# Single substitutions in a nanobody against an archaeal zinc-finger protein

The target is an archaeal transcription factor zinc-finger domain-containing protein, possibly just one domain of it.

Target sequence: MTTKSLTPEEFEEFLRIGRHVVESEHKQMPRVCPHCGGKMIFKLQSLVKEPEPGDVLVYECDTCGEKVERFFAFPEEYARYFKRSQEEQH

Starting nanobody, numbered sequentially along the chain: QVQLQESGGGLVQAGGSLRLSCAASGSTDNIYAMGWYRQAPGKEREFVATITSNGITFYADSVKGRFTISRDNAKNTVYLQMNSLKPEDTAVYYCAVYAFDSTDPSRLPLYWGQGTQVTVSS

Co-folded model of the target and the binder:
Amino acid sequence: MTTKSLTPEEFEEFLRIGRHVVESEHKQMPRVCPHCGGKMIFKLQSLVKEPEPGDVLVYECDTCGEKVERFFAFPEEYARYFKRSQEEQH
Amino acid sequence: QVQLQESGGGLVQAGGSLRLSCAASGSTDNIYAMGWYRQAPGKEREFVATITSNGITFYADSVKGRFTISRDNAKNTVYLQMNSLKPEDTAVYYCAVYAFDSTDPSRLPLYWGQGTQVTVSS
């Protein structure tokens, strides 16, 4: 169970950091299909805990259906919000 | 792209319980987090609780231990179980959803429900 108690200011900082992390992830995804040159369309973003905190992003070509799926580990500054109890040891 | 339908508000005596529900529909594959804010008359809207799409929860200090946020992934519905209610919890409670914009995924707009009144009598 992962539960955080945050002040309103701390929660806004969590969101601010998260927005920047996700923006960086999307900038790294292809916008032109590597197979056929068509347009790559954002389909899915999933927050995951394993193998470590991060996002899985899926883009799909609107012409040929080619999919690109990539995992992005969260930087430590953001990942700490998703880690259970290890923050108590540091 | 996300539509929110709230329910569960009402009048309850101090010490009582209520369960709020908020169902999300539309483009729910891009939801980052769902949660609750509240606003009492004459006060600023304040954070209550949030749950991320992978189940991590955040609570304001004032409600921790009394309120529990949970999510039914199959129904795209978030719940707020409110126990040990106090008159200070009286407010309009708003469902809030953070979802990525499908046309510009670098944007994370916030969608609001219309609010549901919770009144805790002493």

All structures and changes in binding here come from computation, and none has been measured.

## T50->L

According to the prediction, the T50->L candidate binds about as well as the reference, meaning the best design so far, which for now is the starting nanobody. T50, in the binder's CDR2, rests against the target's helical residue F11. Leucine keeps that contact and also reaches the target's F14. An aliphatic side chain is a reasonable partner for aromatic rings, but the extra reach brings no clear benefit, so T50 stays.

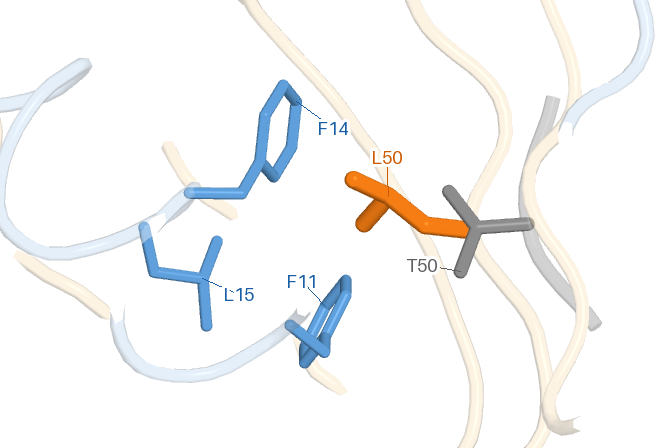
The T50->L substitution beside the target's F11, F14 and L15, with the old side chain in gray, the new one in orange and target residues in blue. Only one of the repeated predictions is pictured each time, with dashes for its possible hydrogen bonds; only those that persist from model to model count as bonds in the text.

## T57->W

After T57->W, the binder is expected to stay roughly level with the reference in affinity. T57 in CDR2 hydrogen-bonds to the backbone of the target's T2, including through its own backbone. Tryptophan gives up that bonding and lies against H90, at the opposite end of the target chain. This may be an even trade between contacts with termini, which are often mobile. The reference is unchanged.

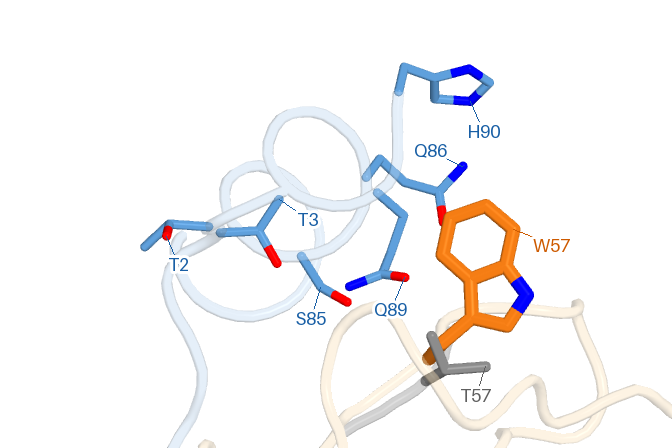
T57->W, shown with the target's T2, T3, Q89 and H90.

## T50->Q

Built into the reference, T50->Q leaves predicted binding about where it is. Glutamine touches the target's F11 just as threonine does, and elsewhere the binder's Y98 picks up the target's R19. The methylenes of glutamine may stand in for the threonine methyl, while the amide finds no evident hydrogen-bond partner on the target. The substitution is not kept.

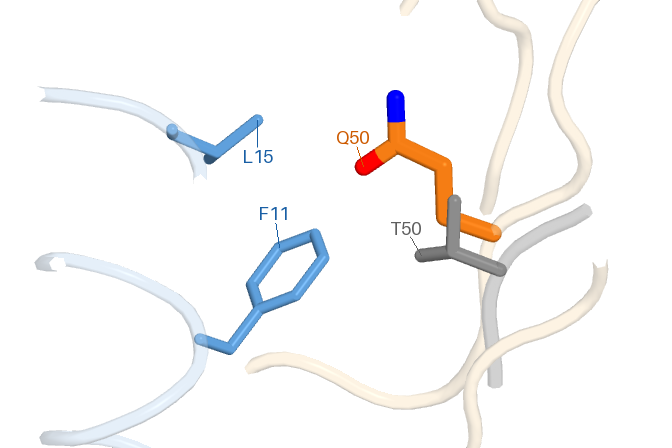
T50->Q near the target's F11 and L15.

## Y98->W

The Y98->W substitution seems to help, giving tighter modelled binding. Y98 in CDR3 contacts the target's L15, whereas the larger indole spans both L15 and F11, neighbors on one face of a helix.

The binder also settles into a different pose. Its Y32 leaves the target's L47 for F14 and L15, and its A33 meets F11. Meanwhile, the binder's F58 and Y59 let go of the target's K4 and T3, respectively. My reading is that fuller coverage of the hydrophobic helix face is worth more than those contacts with the N-terminal tail. This candidate becomes the reference.

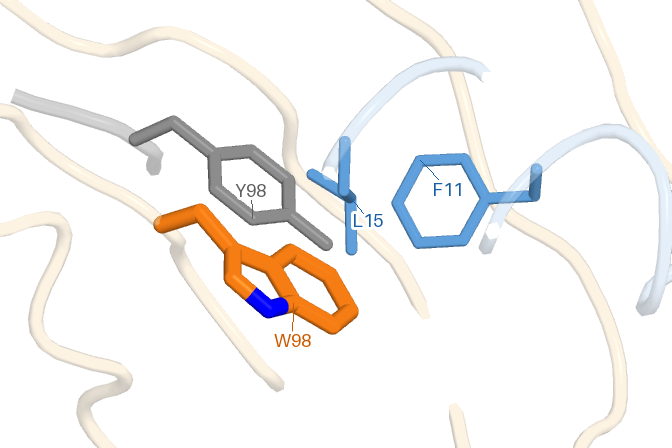
Y98->W with the target's F11 and L15.

## T50->N

In the T50->N candidate, predicted recognition of the target is poorer. Asparagine still touches the target's F11, but the pose moves. The binder's Y32 loses the target's F14 and L15, and its A33 loses F11. Instead, the binder's Y32 and F100 meet the target's Q45, with F100 also reaching F42.

Polarity alone is an unsatisfying explanation, since glutamine is tolerated here. Asparagine holds its amide closer to the backbone and offers less nonpolar surface, which may suit F11 less well. However, leucine and glutamine were tried without W98, so the background could matter too. T50 stays.

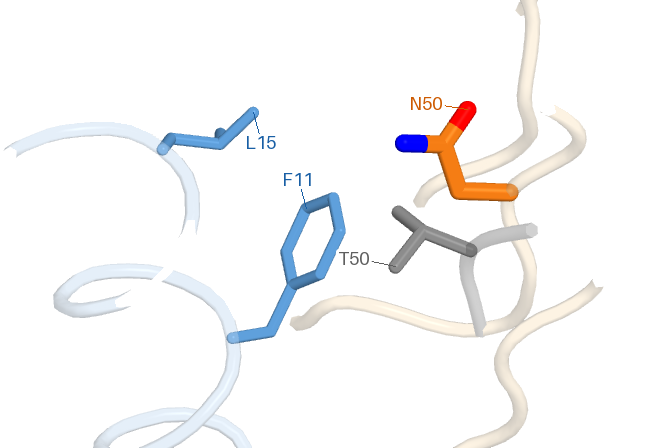
T50->N alongside the target's F11 and L15.

## T52->E

Basically, T52->E pushes predicted binding sharply downward. In the reference, T52 of CDR2 sits against the target's F14. With glutamate there is no reliable model of the complex, so there are no new contacts to read. A plausible cause is the cost of stripping water from a carboxylate to place it beside a phenyl ring. Threonine is retained.

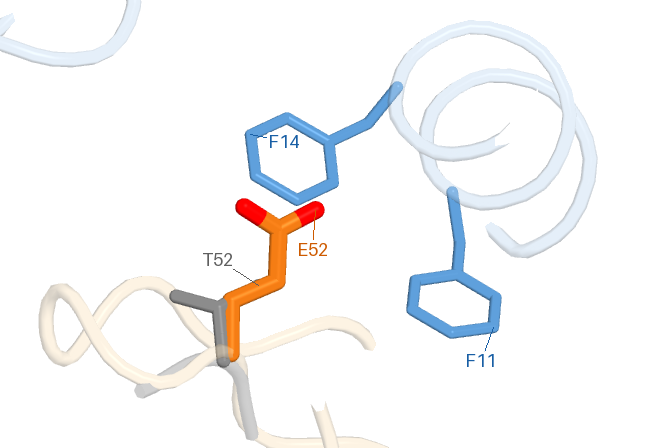
T52->E, with the candidate overlaid on the reference pose, near the target's F11 and F14.

## I56->M

According to the prediction, the I56->M candidate binds more weakly than the reference. I56 in CDR2 leans on the target's Y81, while methionine contacts K4 and F82 in a shifted pose. The binder gains contacts from Y32 to the target's V22 and from F100 to H26, plus a hydrogen bond from T57 to T3. But the binder's Y32 and A33 come off the target's F11, F14 and L15 patch.

Both side chains are hydrophobic, so shape is the likelier issue: branched isoleucine may seat the loop more firmly than flexible methionine. I56 stays.

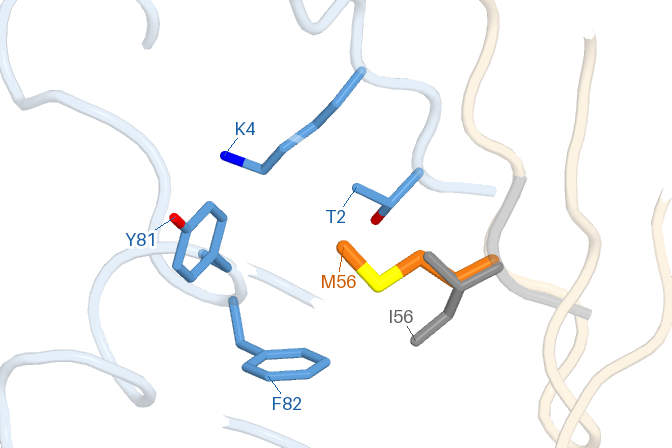
I56->M, with the previous binder overlaid on the new pose, among the target's T2, K4, Y81 and F82.

## T57->Y

After T57->Y, the binder is expected to lose affinity relative to the reference. In the current pose, T57 only grazes the target's L6. Tyrosine lies against the target's M1 and makes backbone hydrogen bonds with T2 and K4. The binder moves, bringing its F58 to the target's K4, its I56 to F82 and its Y32 to Q45, while Y32 and A33 again leave the hydrophobic helix face.

Bulk is not necessarily the problem, because tryptophan is neutral here in the starting design. That design lacks these helix contacts to begin with, so the cost may lie in trading them for the tail. The substitution is dropped.

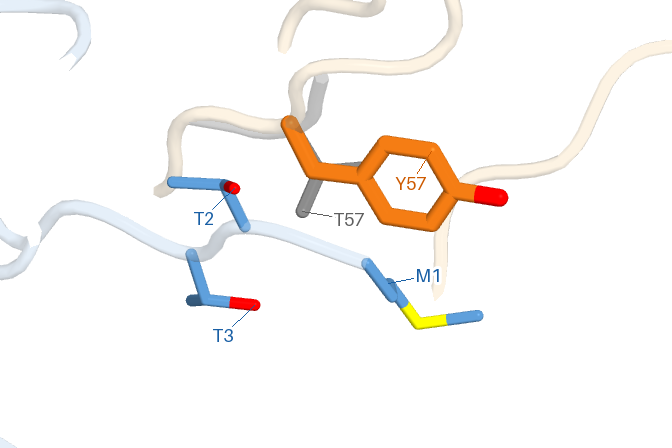
T57->Y, with the previous binder overlaid on the new pose, beside the target's M1, T2 and T3.

## N54->D

Introduced into the reference, N54->D tightens predicted binding. N54 in CDR2 touches the target's F82. Aspartate, nearly the same shape, keeps that contact and adds a salt bridge to K49 in a target loop. Elsewhere, the binder's I56 gains the target's F82 and its P105 gains F42, while its F58 loses T7.

The charge pair is the likely source of the gain. It is an economical way to add an interaction, since no extra bulk has to be accommodated. The reference now carries W98 and D54.

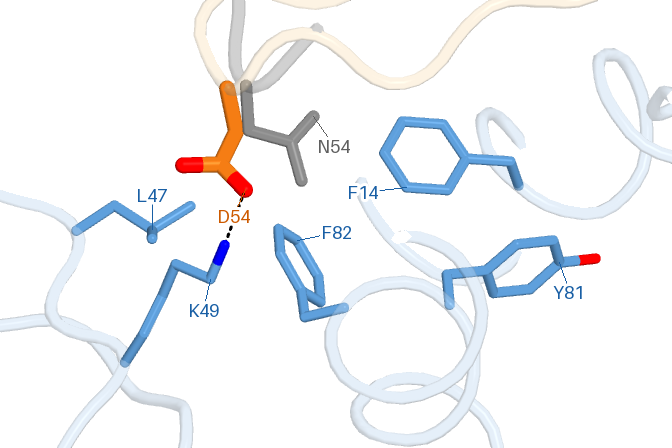
N54->D with the target's L47, K49, Y81 and F82.

## S106->G

The S106->G substitution seems to hurt badly, with far weaker modelled binding. S106 in CDR3 rests against the target's E23, whereas glycine only brushes E23 and H26. The pose changes too: the binder's Y59 engages the target's T3 and K4, its Y32 moves to Q45, and the helix contacts of Y32 and A33 disappear.

That is a large effect for such a small side chain. Besides removing contact surface, glycine allows more backbone conformations and may loosen CDR3. Serine stays.

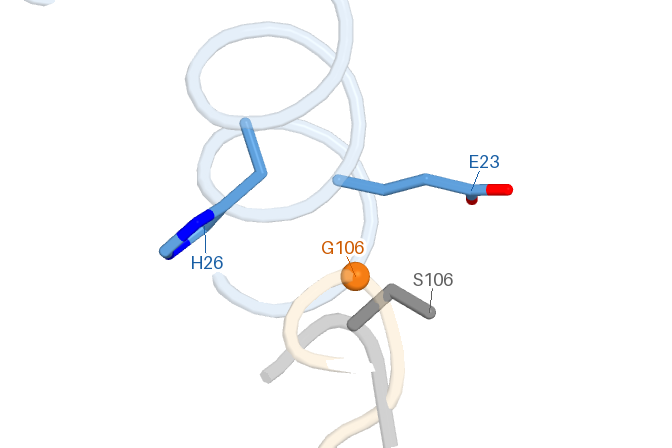
S106->G next to the target's E23 and H26.

## Y32->R

In the Y32->R candidate, predicted recognition of the target is weaker. Y32 in CDR1 covers the target's F14 and L15 and hydrogen-bonds to its Y78. In a shifted pose, arginine still bonds to Y78 and forms a salt bridge with the target's D55, but it no longer covers F14 or L15.

The new ion pair apparently cannot repay the lost hydrophobic packing, so a salt bridge is worth judging by what it displaces. The reference stands.

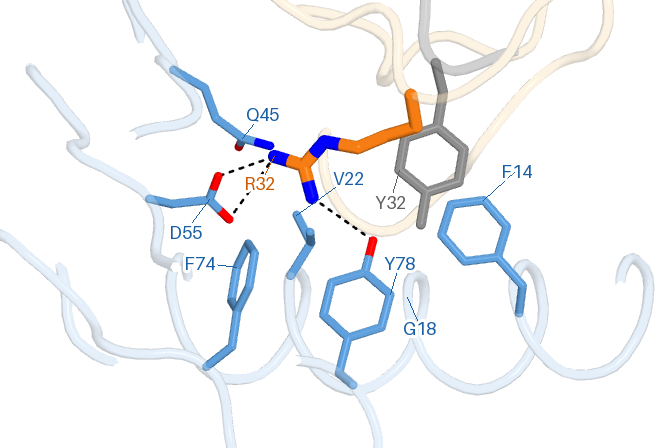
Y32->R among target residues including F14, D55 and Y78.

## Y32->F

Basically, Y32->F pushes predicted binding upward. Phenylalanine keeps the ring against the target's F14 and L15 and, having no hydroxyl, gives up the hydrogen bond to the target's Y78. The binder's L108 also loses contact with the target's R19.

Together with the arginine result, this suggests that the ring matters more than the hydrogen bond. The hydroxyl may cost more to desolvate than its bond returns, though the contacts alone do not show that. F32 joins D54 and W98 in the reference.

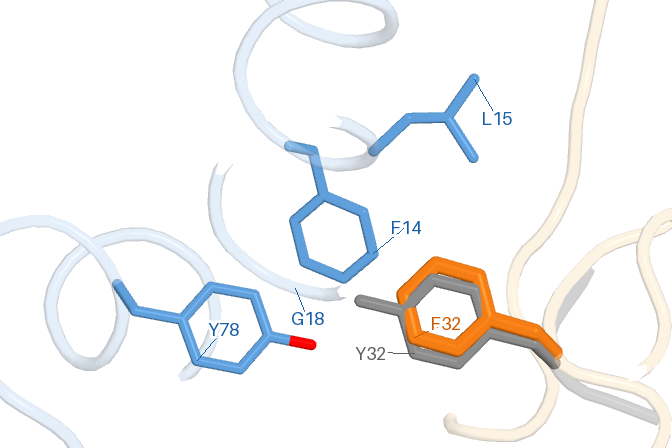
Y32->F with the target's F14, L15, G18 and Y78.

## L110->K

According to the prediction, the L110->K candidate binds far worse than the reference. L110 in CDR3 has no consistent contact with the target, yet the lysine version yields no trustworthy pose. Interface contacts cannot explain this. Leucine may support the fold of CDR3 from within the nanobody, a job a charged side chain would do poorly. L110 is kept.

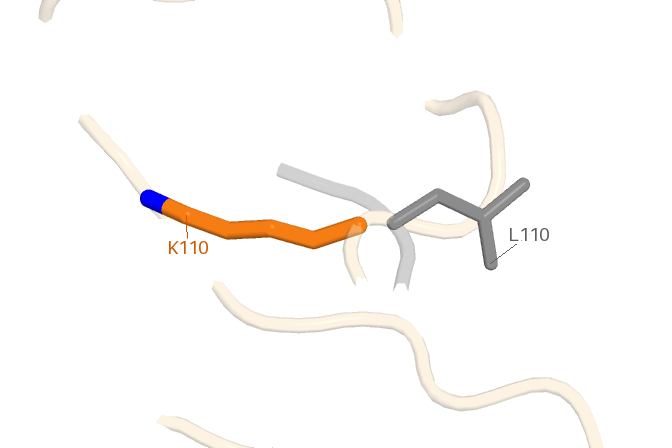
L110->K, with the candidate overlaid on the reference pose and no target residue near enough to draw.

## N30->G

After N30->G, the binder is expected to suffer a large loss of affinity. N30 in CDR1 only skims F42 on a target strand, and glycine has no lasting target contact. The binder's L108 regains the target's R19.

These small changes do not account for the size of the drop. One possibility is that glycine makes CDR1 more flexible, unsettling nearby F32 and A33. The reference keeps N30.

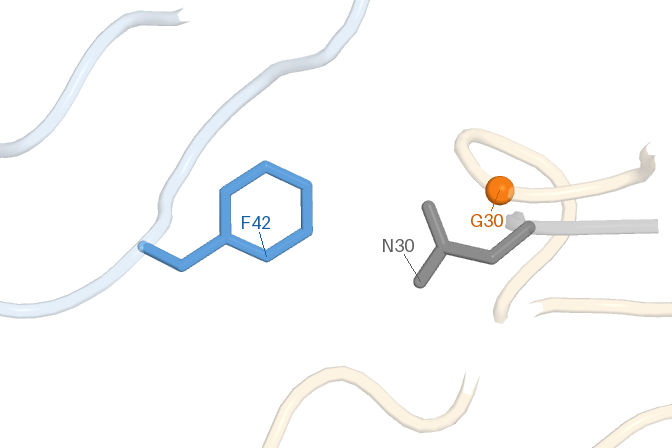
N30->G near the target's F42.

## A33->W

Placed in the reference, A33->W greatly loosens predicted binding. A33 in CDR1 fits against the target's F11, while tryptophan lies across F14, L15 and G18. The pose shifts, and the binder's F32 leaves the target's F14 and L15 for V22 and Q45. The binder's framework residue F47 loses the target's P8, although its I56 gains K49.

The indole appears to take over the surface that F32 occupies. Tryptophan helps at binder position 98, but here there is probably room for only a small residue. Alanine stays.

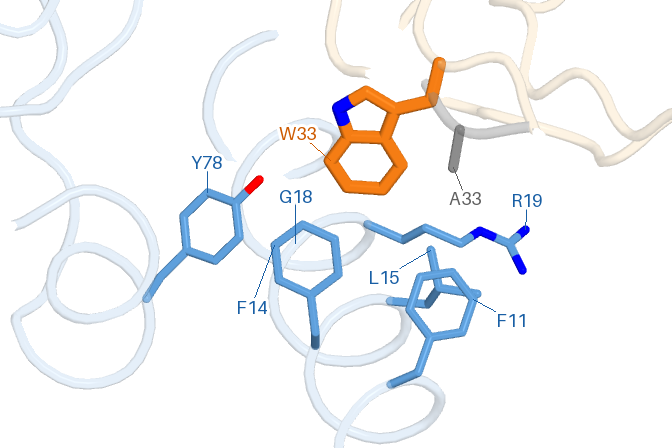
A33->W with target residues including F11, F14, L15 and G18.

## D54->N

The D54->N reversion seems to hurt a great deal, with much weaker computed binding. Asparagine retains the aspartate's contacts with the target's L47 and F82 but loses the salt bridge to K49. The binder's I56 also loses the target's F82, and its F58 loses Y81.

With the charge now tested in both directions, it is reasonable to infer that the ion pair both contributes directly and helps hold CDR2 against those aromatic residues. D54 is retained.

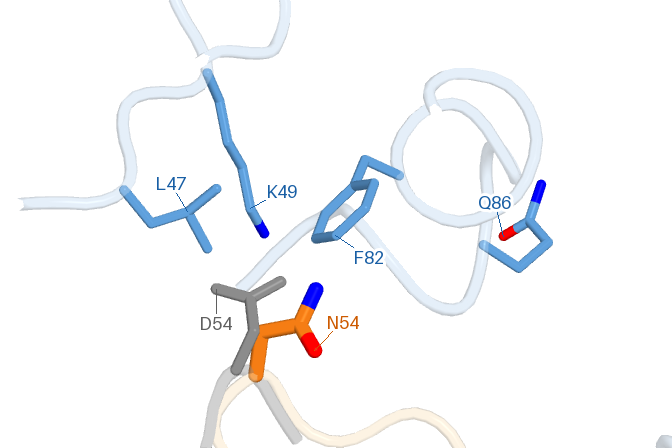
D54->N with the target's L47, K49, F82 and Q86.

## The resulting design

The best design overall carries Y32->F, N54->D and Y98->W. It is predicted to bind far better than the starting nanobody, and its interface is modelled with confidence.

Final sequence: QVQLQESGGGLVQAGGSLRLSCAASGSTDNIFAMGWYRQAPGKEREFVATITSDGITFYADSVKGRFTISRDNAKNTVYLQMNSLKPEDTAVYYCAVWAFDSTDPSRLPLYWGQGTQVTVSS

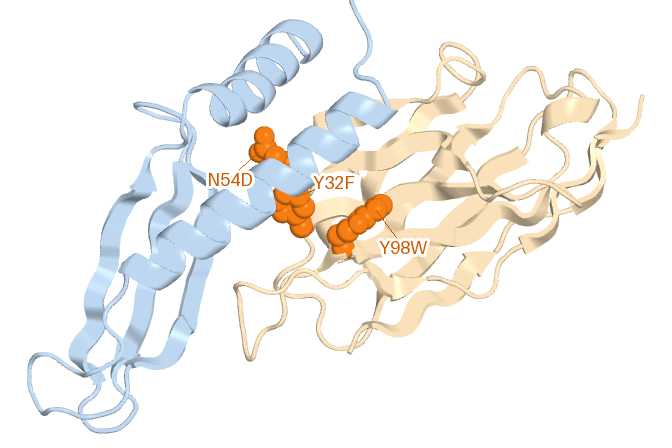
The whole final complex, with the target in pale blue, the binder in pale orange and the side chains that differ from the start as orange spheres.

## What the predictions favor for this target

The predictions favor close hydrophobic coverage of the target's F11, F14 and L15. On the binder, that means a large aromatic at 98, a plain phenyl ring at 32 and a small side chain at 33. The binder's F47, T50, T52 and F58 complete the packing around F11 and F14. Position 50 accepts leucine or glutamine in the starting design, without a clear gain.

Beside that patch, they favor branched, nonpolar I56 against the target's F14, Y81 and F82, and a negative charge at binder position 54 to pair with the target's K49. Farther along the helix, the binder's F100, P105 and S106 meet the target's V22, H26 and E23, respectively.

On the binder, they disfavor charge at 32 or 52, bulk at 33, asparagine at 50, methionine at 56 and tyrosine at 57. They also disfavor glycine at 30 or 106 and lysine at 110, all positions that may support loop shape. Above all, be wary of new contacts with the target's N-terminal tail or Q45 when they come at the expense of F11, F14 and L15.